The binder covered a patch on the receiver domain of a gammaproteobacterial response regulator, a protein with a CheY-like receiver and a winged-helix DNA-binding domain. The patch comprised a helix rich in nonpolar side chains, the start of a second helix and nearby loops, with charged residues around the rim.

Target sequence: MQTMELKQKKVMIVDDEDFMFRLLELALSPFYQLCYAKSGVEALQLVLQQQPDLVMMDICMPGLDGLDTCRLLKNAPETGHIPILIMSGLDTPRDEMIALDAGADAFVSKPISARHIQMLVDDLLCSHMHK

Starting design, a 79-residue helical minibinder: MSERERRERRRDLVLNFLVMAEEIMEDQGVDLAYLMPLMEEFAKRYGFPDIGELISFGRRVRRERERERRRRRRRRRRR

Predicted structure:
């Protein structure tokens, strides 16, 4: 029996720039539940608590960067199934290959379009089976 | 991170912030008044005296990127 409630997937945003989270929240919160980690280390801890359906992760963060965080999440049995979208800055043409090699499921370069990110997040969360 | 890299990161961040804010206002019907507190906080953190200076800076960055795109197209046509 299907529920009549709108069920939202949970998306974790990992970015040391909280203003990016606040804008992404405005763009995505009509569709998804959101949670925030301000660093790679915090993300590793909160993913176990929050059990997100998707992680959006900035590549350039101080301390544990997004690539290392991605590798750690993908190699852990408890979190390796979670799709990861890497967000990268300009002028990094090799970052997409490096992100995919680290296990990322998708890559987007900054500046980020709200429409583009909405489509990518939906695509990653959607395991469409024709029903 | 060098001083040049820091300046470029700030330019990119401002442009991304304004592009996303503009799209959110257009697509979701959120007016500028709703976003003003966030824009004021951003301006303060990144050294803009007010929202007007933030927007002016972002428009300059946008124009500079448009000029760069046009230069790239002209160079390709000459090949």
């Amino acid at each position: 029996m299907q529920t009549m409630e709108l069920k939202q997937k949970k998306v974790m945003i990992v970015d040391d720039e909280d203003f990016m989270f606040r804008l992404l929240e405005l763009a995505l919160s009509p569709f998804y539940q959101l949670c925030y980690a301000k660093s790679g280390v915090e993300a590793l801890q909160l993913v176990l608590q929050q059990q997100p359906d998707l992680v959006m992760m900035d590549i350039c963060m101080p301390g544990l960067d997004g690539l290392d965080t991605c590798r750690l999440l993908k190699n852990a049995p408890e979190t390796g199934h979670i799709p990861i979208l890497i967000m990268s800055g300009l002028d990094t043409p090799r970052d997409e290959m490096i992100a995919l090699d680290a296990g990322a499921d998708a890559f987007v370069s900054k500046p980020i379009s709200a429409r583009h990110i909405q489509m990518l997040v939906d695509d990653l969360l959607c395991s469409h089976m024709h029903k | 991170m060098s001083e040049r890299e820091r300046r470029e990161r700030r330019r990119d961040l401002v442009l991304n912030f304004l592009v996303m804010a503009e799209e959110i206002m257009e697509d979701q019907g959120v007016d500028l008044a709703y976003l003003m507190p966030l824009m004021e906080e951003f301006a303060k953190r990144y050294g803009f005296p007010d929202i007007g200076e933030l927007i002016s800076f972002g428009r300059r960055v946008r124009r500079e990127r448009e000029r760069e795109r046009r230069r790239r197209r002209r160079r390709r046509r000459r090949r």

All structures and outcomes here were computed, not measured. Each round edited the binder of the baseline, the best design so far, and was compared with it.

Round 1 made the edit Glu41Phe in the binder's second helix, where the glutamate lay against target Phe19 and formed a salt bridge with target Arg22. The variant was predicted to bind about as strongly, and the baseline stayed. Phenylalanine kept the Phe19 contact without the bridge, suggesting that this charge pair was dispensable.

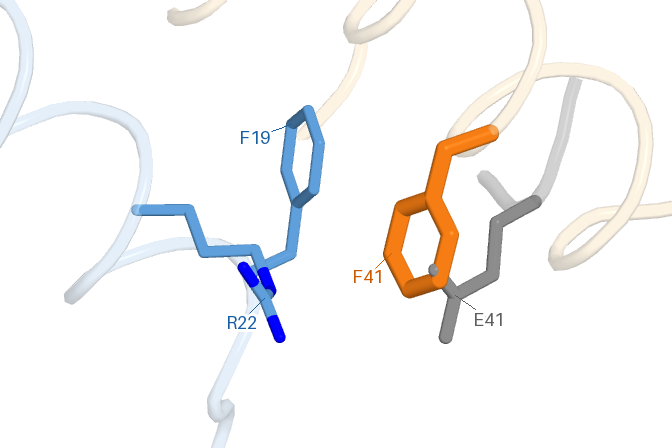
Glu41Phe near target Phe19 and Arg22, with the old side chain in gray, the new one in orange and target residues in blue. In every panel, a dashed line is a polar contact in that particular model; the description keeps to bonds found in a majority of the models.

Round 2 tried Arg45Ala, one turn along. The arginine paired with target Glu17 and Asp18 and touched target Phe19. Modelled binding was preserved, and the edit was set aside. Alanine still met Phe19 but could form no salt bridges, which may have been worth little at an edge where water competes for charges.

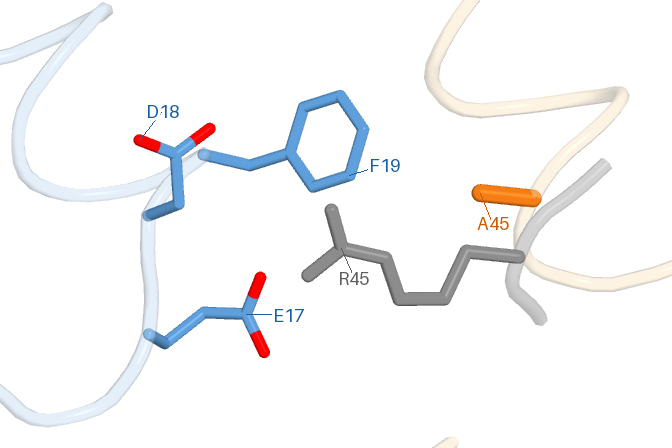
Arg45Ala near target Glu17, Asp18 and Phe19.

Round 3 combined Met20Ile and Glu23Trp in the first helix. The methionine touched target Leu23, Leu24 and Ile112, while the glutamate hydrogen-bonded to target Ser113 and the Ala114 backbone and paired with Arg115. The computed result was neutral, and neither edit was kept. Isoleucine lost Ile112, and tryptophan exchanged the polar network for contacts with target Ala27, Leu28 and Ala114. Gains and losses may have cancelled.

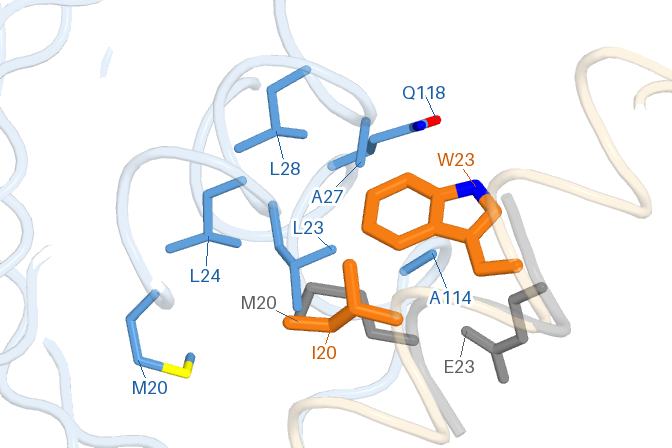
Met20Ile and Glu23Trp near target Leu23, Leu24, Ala27, Leu28 and Ala114.

Round 4 lengthened a first-helix side chain with Asn16Gln. The asparagine rested against target Met20 and Pro111 and hydrogen-bonded to the backbone of target Ile112. Predicted affinity rose, and this variant became the baseline. Glutamine retained those interactions and also nestled against Ile112. Its extra methylene probably filled the site better while leaving the amide within reach of the backbone.

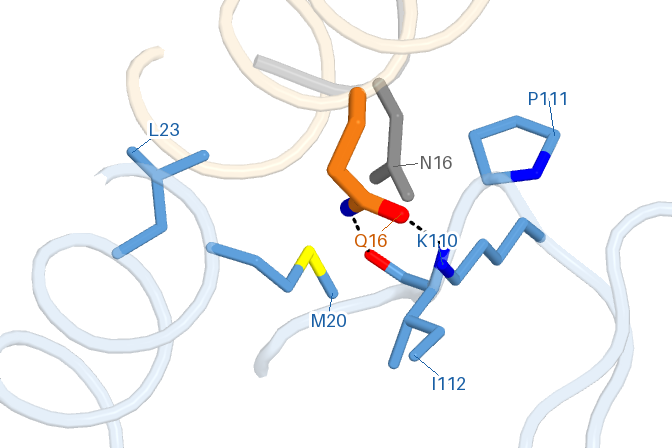
Asn16Gln near target Met20, Pro111 and Ile112.

Round 5 tested Asp12Glu in the same helix, where the aspartate had no stable contact with the target. The variant was expected to bind about equally well and was not adopted. The longer glutamate reached target Lys110 and formed a salt bridge, but the attraction may only have repaid the cost of ordering and partly dehydrating the side chains.

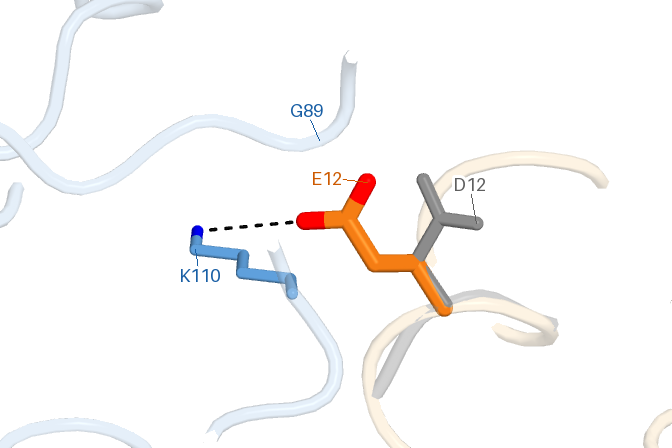
Asp12Glu near target Gly89 and Lys110.

Round 6 introduced Glu68Trp in the third helix, at a residue that did not engage the target. Predicted binding held level, leaving the baseline in place. Tryptophan found no partner either, so its large ring added nothing evident to the interface.

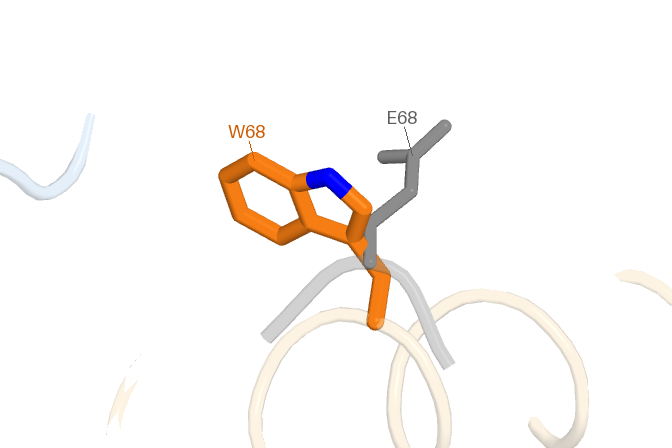
Glu68Trp, with no target residue close enough to be drawn.

Round 7 made Arg78Tyr near the end of that helix, where the arginine also lacked a lasting target contact. The change was neutral in the model and was dropped. Tyrosine likewise stayed clear of the target, which probably explained the lack of effect.

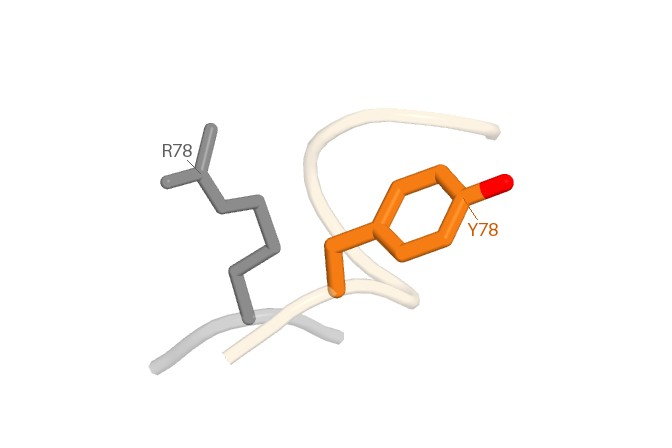
Arg78Tyr, with no target residue near enough to show.

Round 8 tried Leu38Arg in the second helix, where the leucine sat against target Phe19 and Arg22. Computed affinity fell far below the baseline, and the edit was discarded. Arginine lost both contacts and touched target Leu26 instead. Elsewhere, binder Met20 lost target Leu23 and Leu24, and binder Glu23 no longer lay against target Arg115. A positive charge on a nonpolar face, close to a target arginine, probably disturbed the fit of both helices.

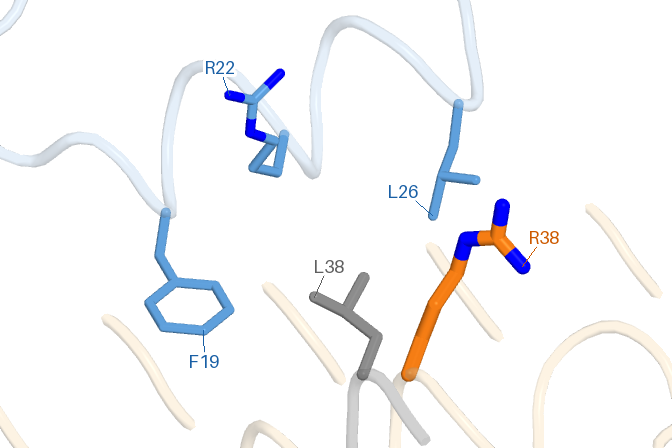
Leu38Arg near target Phe19, Arg22 and Leu26.

Round 9 tested Met20Phe. In this baseline the methionine touched target Leu23, Leu24, Ile112 and Ala114. The variant was predicted to bind less strongly, so methionine stayed. Phenylalanine kept those neighbors and added target Ala27, and binder Arg69 gained a salt bridge with target Asp91, although binder Glu23 stopped resting on target Arg115. The contacts alone did not explain the decline; the rigid ring may have fitted less comfortably than an aliphatic chain.

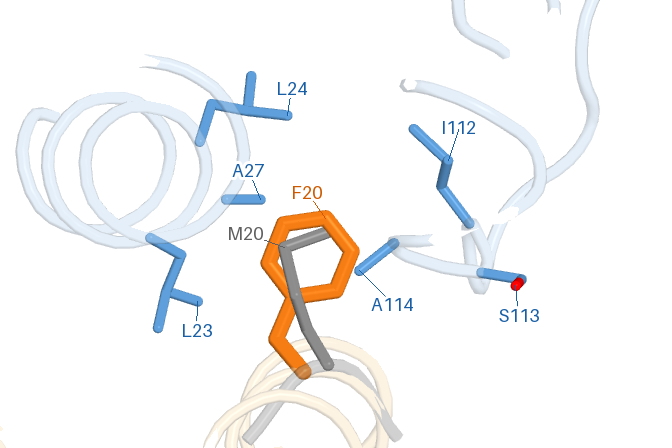
Met20Phe near target Leu23, Leu24, Ala27, Ile112 and Ala114.

Round 10 paired Asp12Glu with Arg73Tyr in the third helix. Neither original residue had a steady partner on the target. Modelled binding was essentially unchanged, and the pair was set aside. Glutamate again bridged to target Lys110 while tyrosine made no contact, reinforcing the inference that this bridge brought little net benefit.

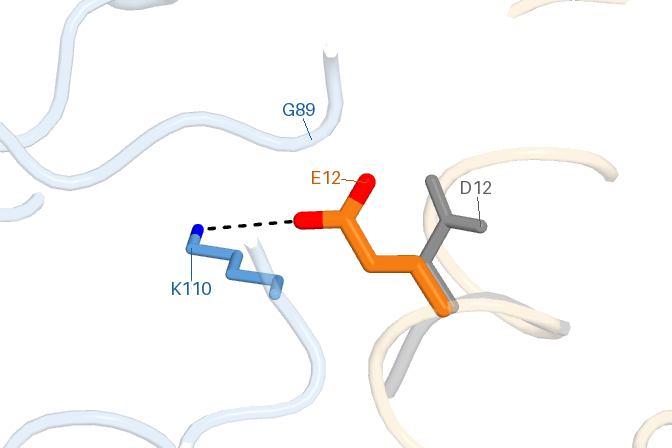
Asp12Glu near target Gly89 and Lys110.

Round 11 used Glu41Asp to shorten the side chain that touched target Phe19 and paired with target Arg22. The prediction was a neutral change, and glutamate remained. Aspartate kept the bridge and lost the ring contact, the reverse of phenylalanine in round 1. Either interaction could apparently be spared while the other remained.

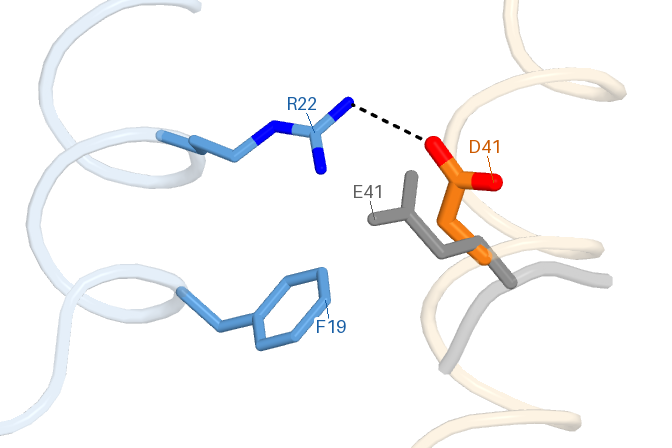
Glu41Asp near target Phe19 and Arg22.

Round 12 made Arg45His. Here the arginine paired with target Asp18 and leaned on target Phe19. Expected affinity did not depart from the baseline, which was retained. Like alanine before it, histidine kept only the Phe19 contact, so the positive charge again seemed unnecessary.

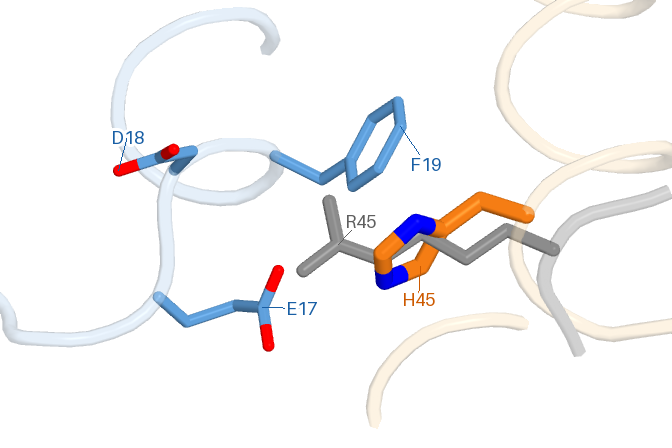
Arg45His near target Glu17, Asp18 and Phe19.

Round 13 combined Ile24Met in the first helix with Gln28Arg in the following loop. The isoleucine contacted target Leu26 and Ala27, and the glutamine grazed target Leu26 and Pro30. The variant was predicted to bind about as strongly and was not kept. Methionine met the same partners as isoleucine, while arginine touched target Ala27 and Phe31 and hydrogen-bonded to the Ala27 backbone. Binder Glu26 lost its salt bridge with target Arg115, possibly offsetting any gain.

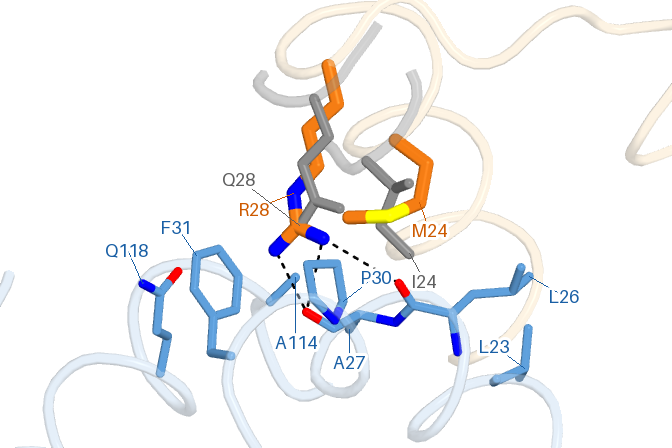
Ile24Met and Gln28Arg near target Leu26, Ala27, Pro30 and Phe31.

Round 14 removed a hydroxyl with Tyr34Phe in the second helix, where the tyrosine only brushed target Leu26. Computed binding was maintained, and the baseline stood. Phenylalanine had no stable target contact, suggesting that the original light touch had contributed little.

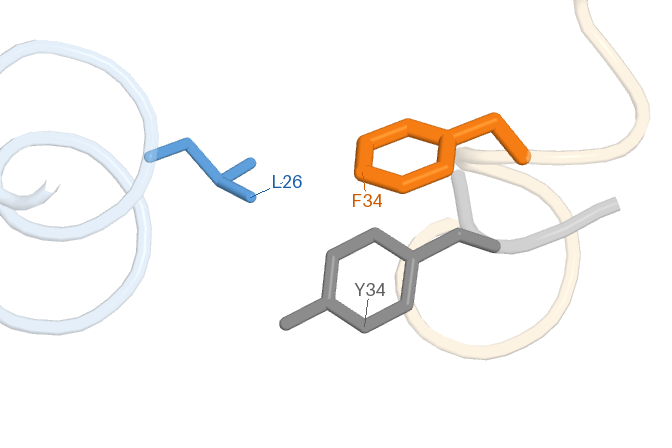
Tyr34Phe near target Leu26.

Round 15 joined Gln28Met in the loop with Arg72Gln in the third helix. Gln28 skimmed target Leu26 and Pro30, and Arg72 had no steady contact. The modelled effect was neutral, and neither edit was carried forward. Methionine settled against target Ala27 and Pro30, the new glutamine remained unengaged, and binder Glu23 gained a salt bridge with target Arg115. As in round 13, closer contact from the loop brought no evident reward, perhaps because this edge was exposed.

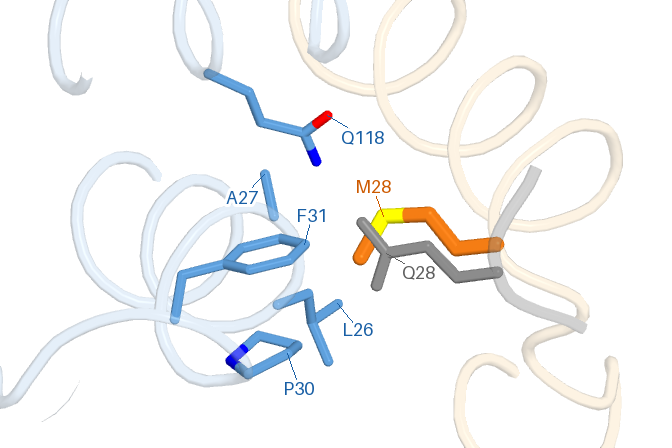
Gln28Met near target Leu26, Ala27 and Pro30.

Round 16 combined Ile24Trp with Asp31Gln in the second helix. The isoleucine touched target Leu26 and Ala27, while the aspartate made no lasting contact. Predicted affinity improved, and both edits entered the baseline. Tryptophan kept those partners and reached target Ala114, while glutamine lightly touched target Leu26 and Pro30. Binder Leu13 gained target Phe19 and Met20, and binder Leu38 gained target Leu23. In exchange, binder Met20 lost target Leu24 and Ile112, and binder Asp27 no longer rested on target Arg115. The broad indole may have spanned the two target helices better, but removing the aspartate's charge could also have helped, and neither edit was tested alone.

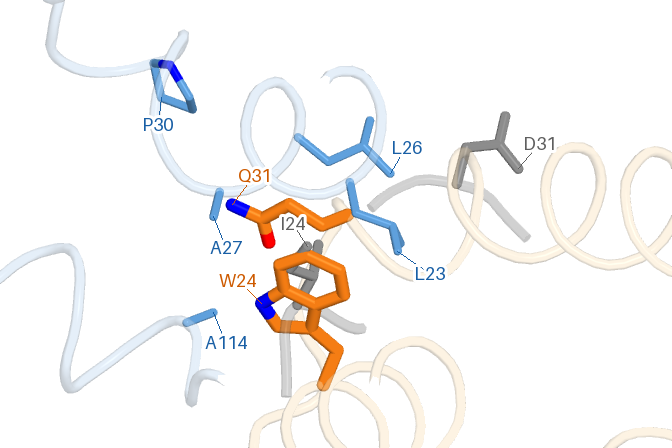
Ile24Trp and Asp31Gln near target Leu26, Ala27, Pro30 and Ala114.

That variant was the best overall. It carried Asn16Gln, Ile24Trp and Asp31Gln and was predicted to bind far better than the starting design, with a confidently modelled interface.

Final design: MSERERRERRRDLVLQFLVMAEEWMEDQGVQLAYLMPLMEEFAKRYGFPDIGELISFGRRVRRERERERRRRRRRRRRR

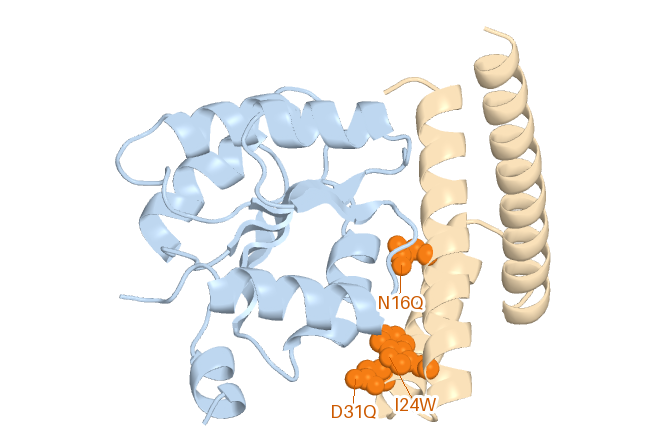
The final complex, with the target in pale blue, the binder in pale orange and side chains that differ from the start as orange spheres.

The predictions favored a nonpolar core over target Phe19, Met20, Leu23 and Leu26. Binder Leu38 was the most sensitive position tested, calling for a hydrophobic side chain and no positive charge. Binder Leu13, Phe17 and Phe42 also covered this surface, though they were never varied. At binder position 20, methionine was preferred to phenylalanine. Position 16 favored glutamine, long enough to lie against target Ile112 while hydrogen-bonding to its backbone, and tryptophan at 24 was favored in combination with glutamine at 31.

At the rim, binder Glu23 and Asp27 supplied acidic partners for target Ser113 and Arg115, though their individual value was not established. Binder positions 12, 28, 34, 41 and 45 tolerated the changes tried. The predictions gave little reason to add exposed salt bridges or aromatic rings on the third helix, and they weighed against putting a charge at position 38 or a rigid ring at position 20.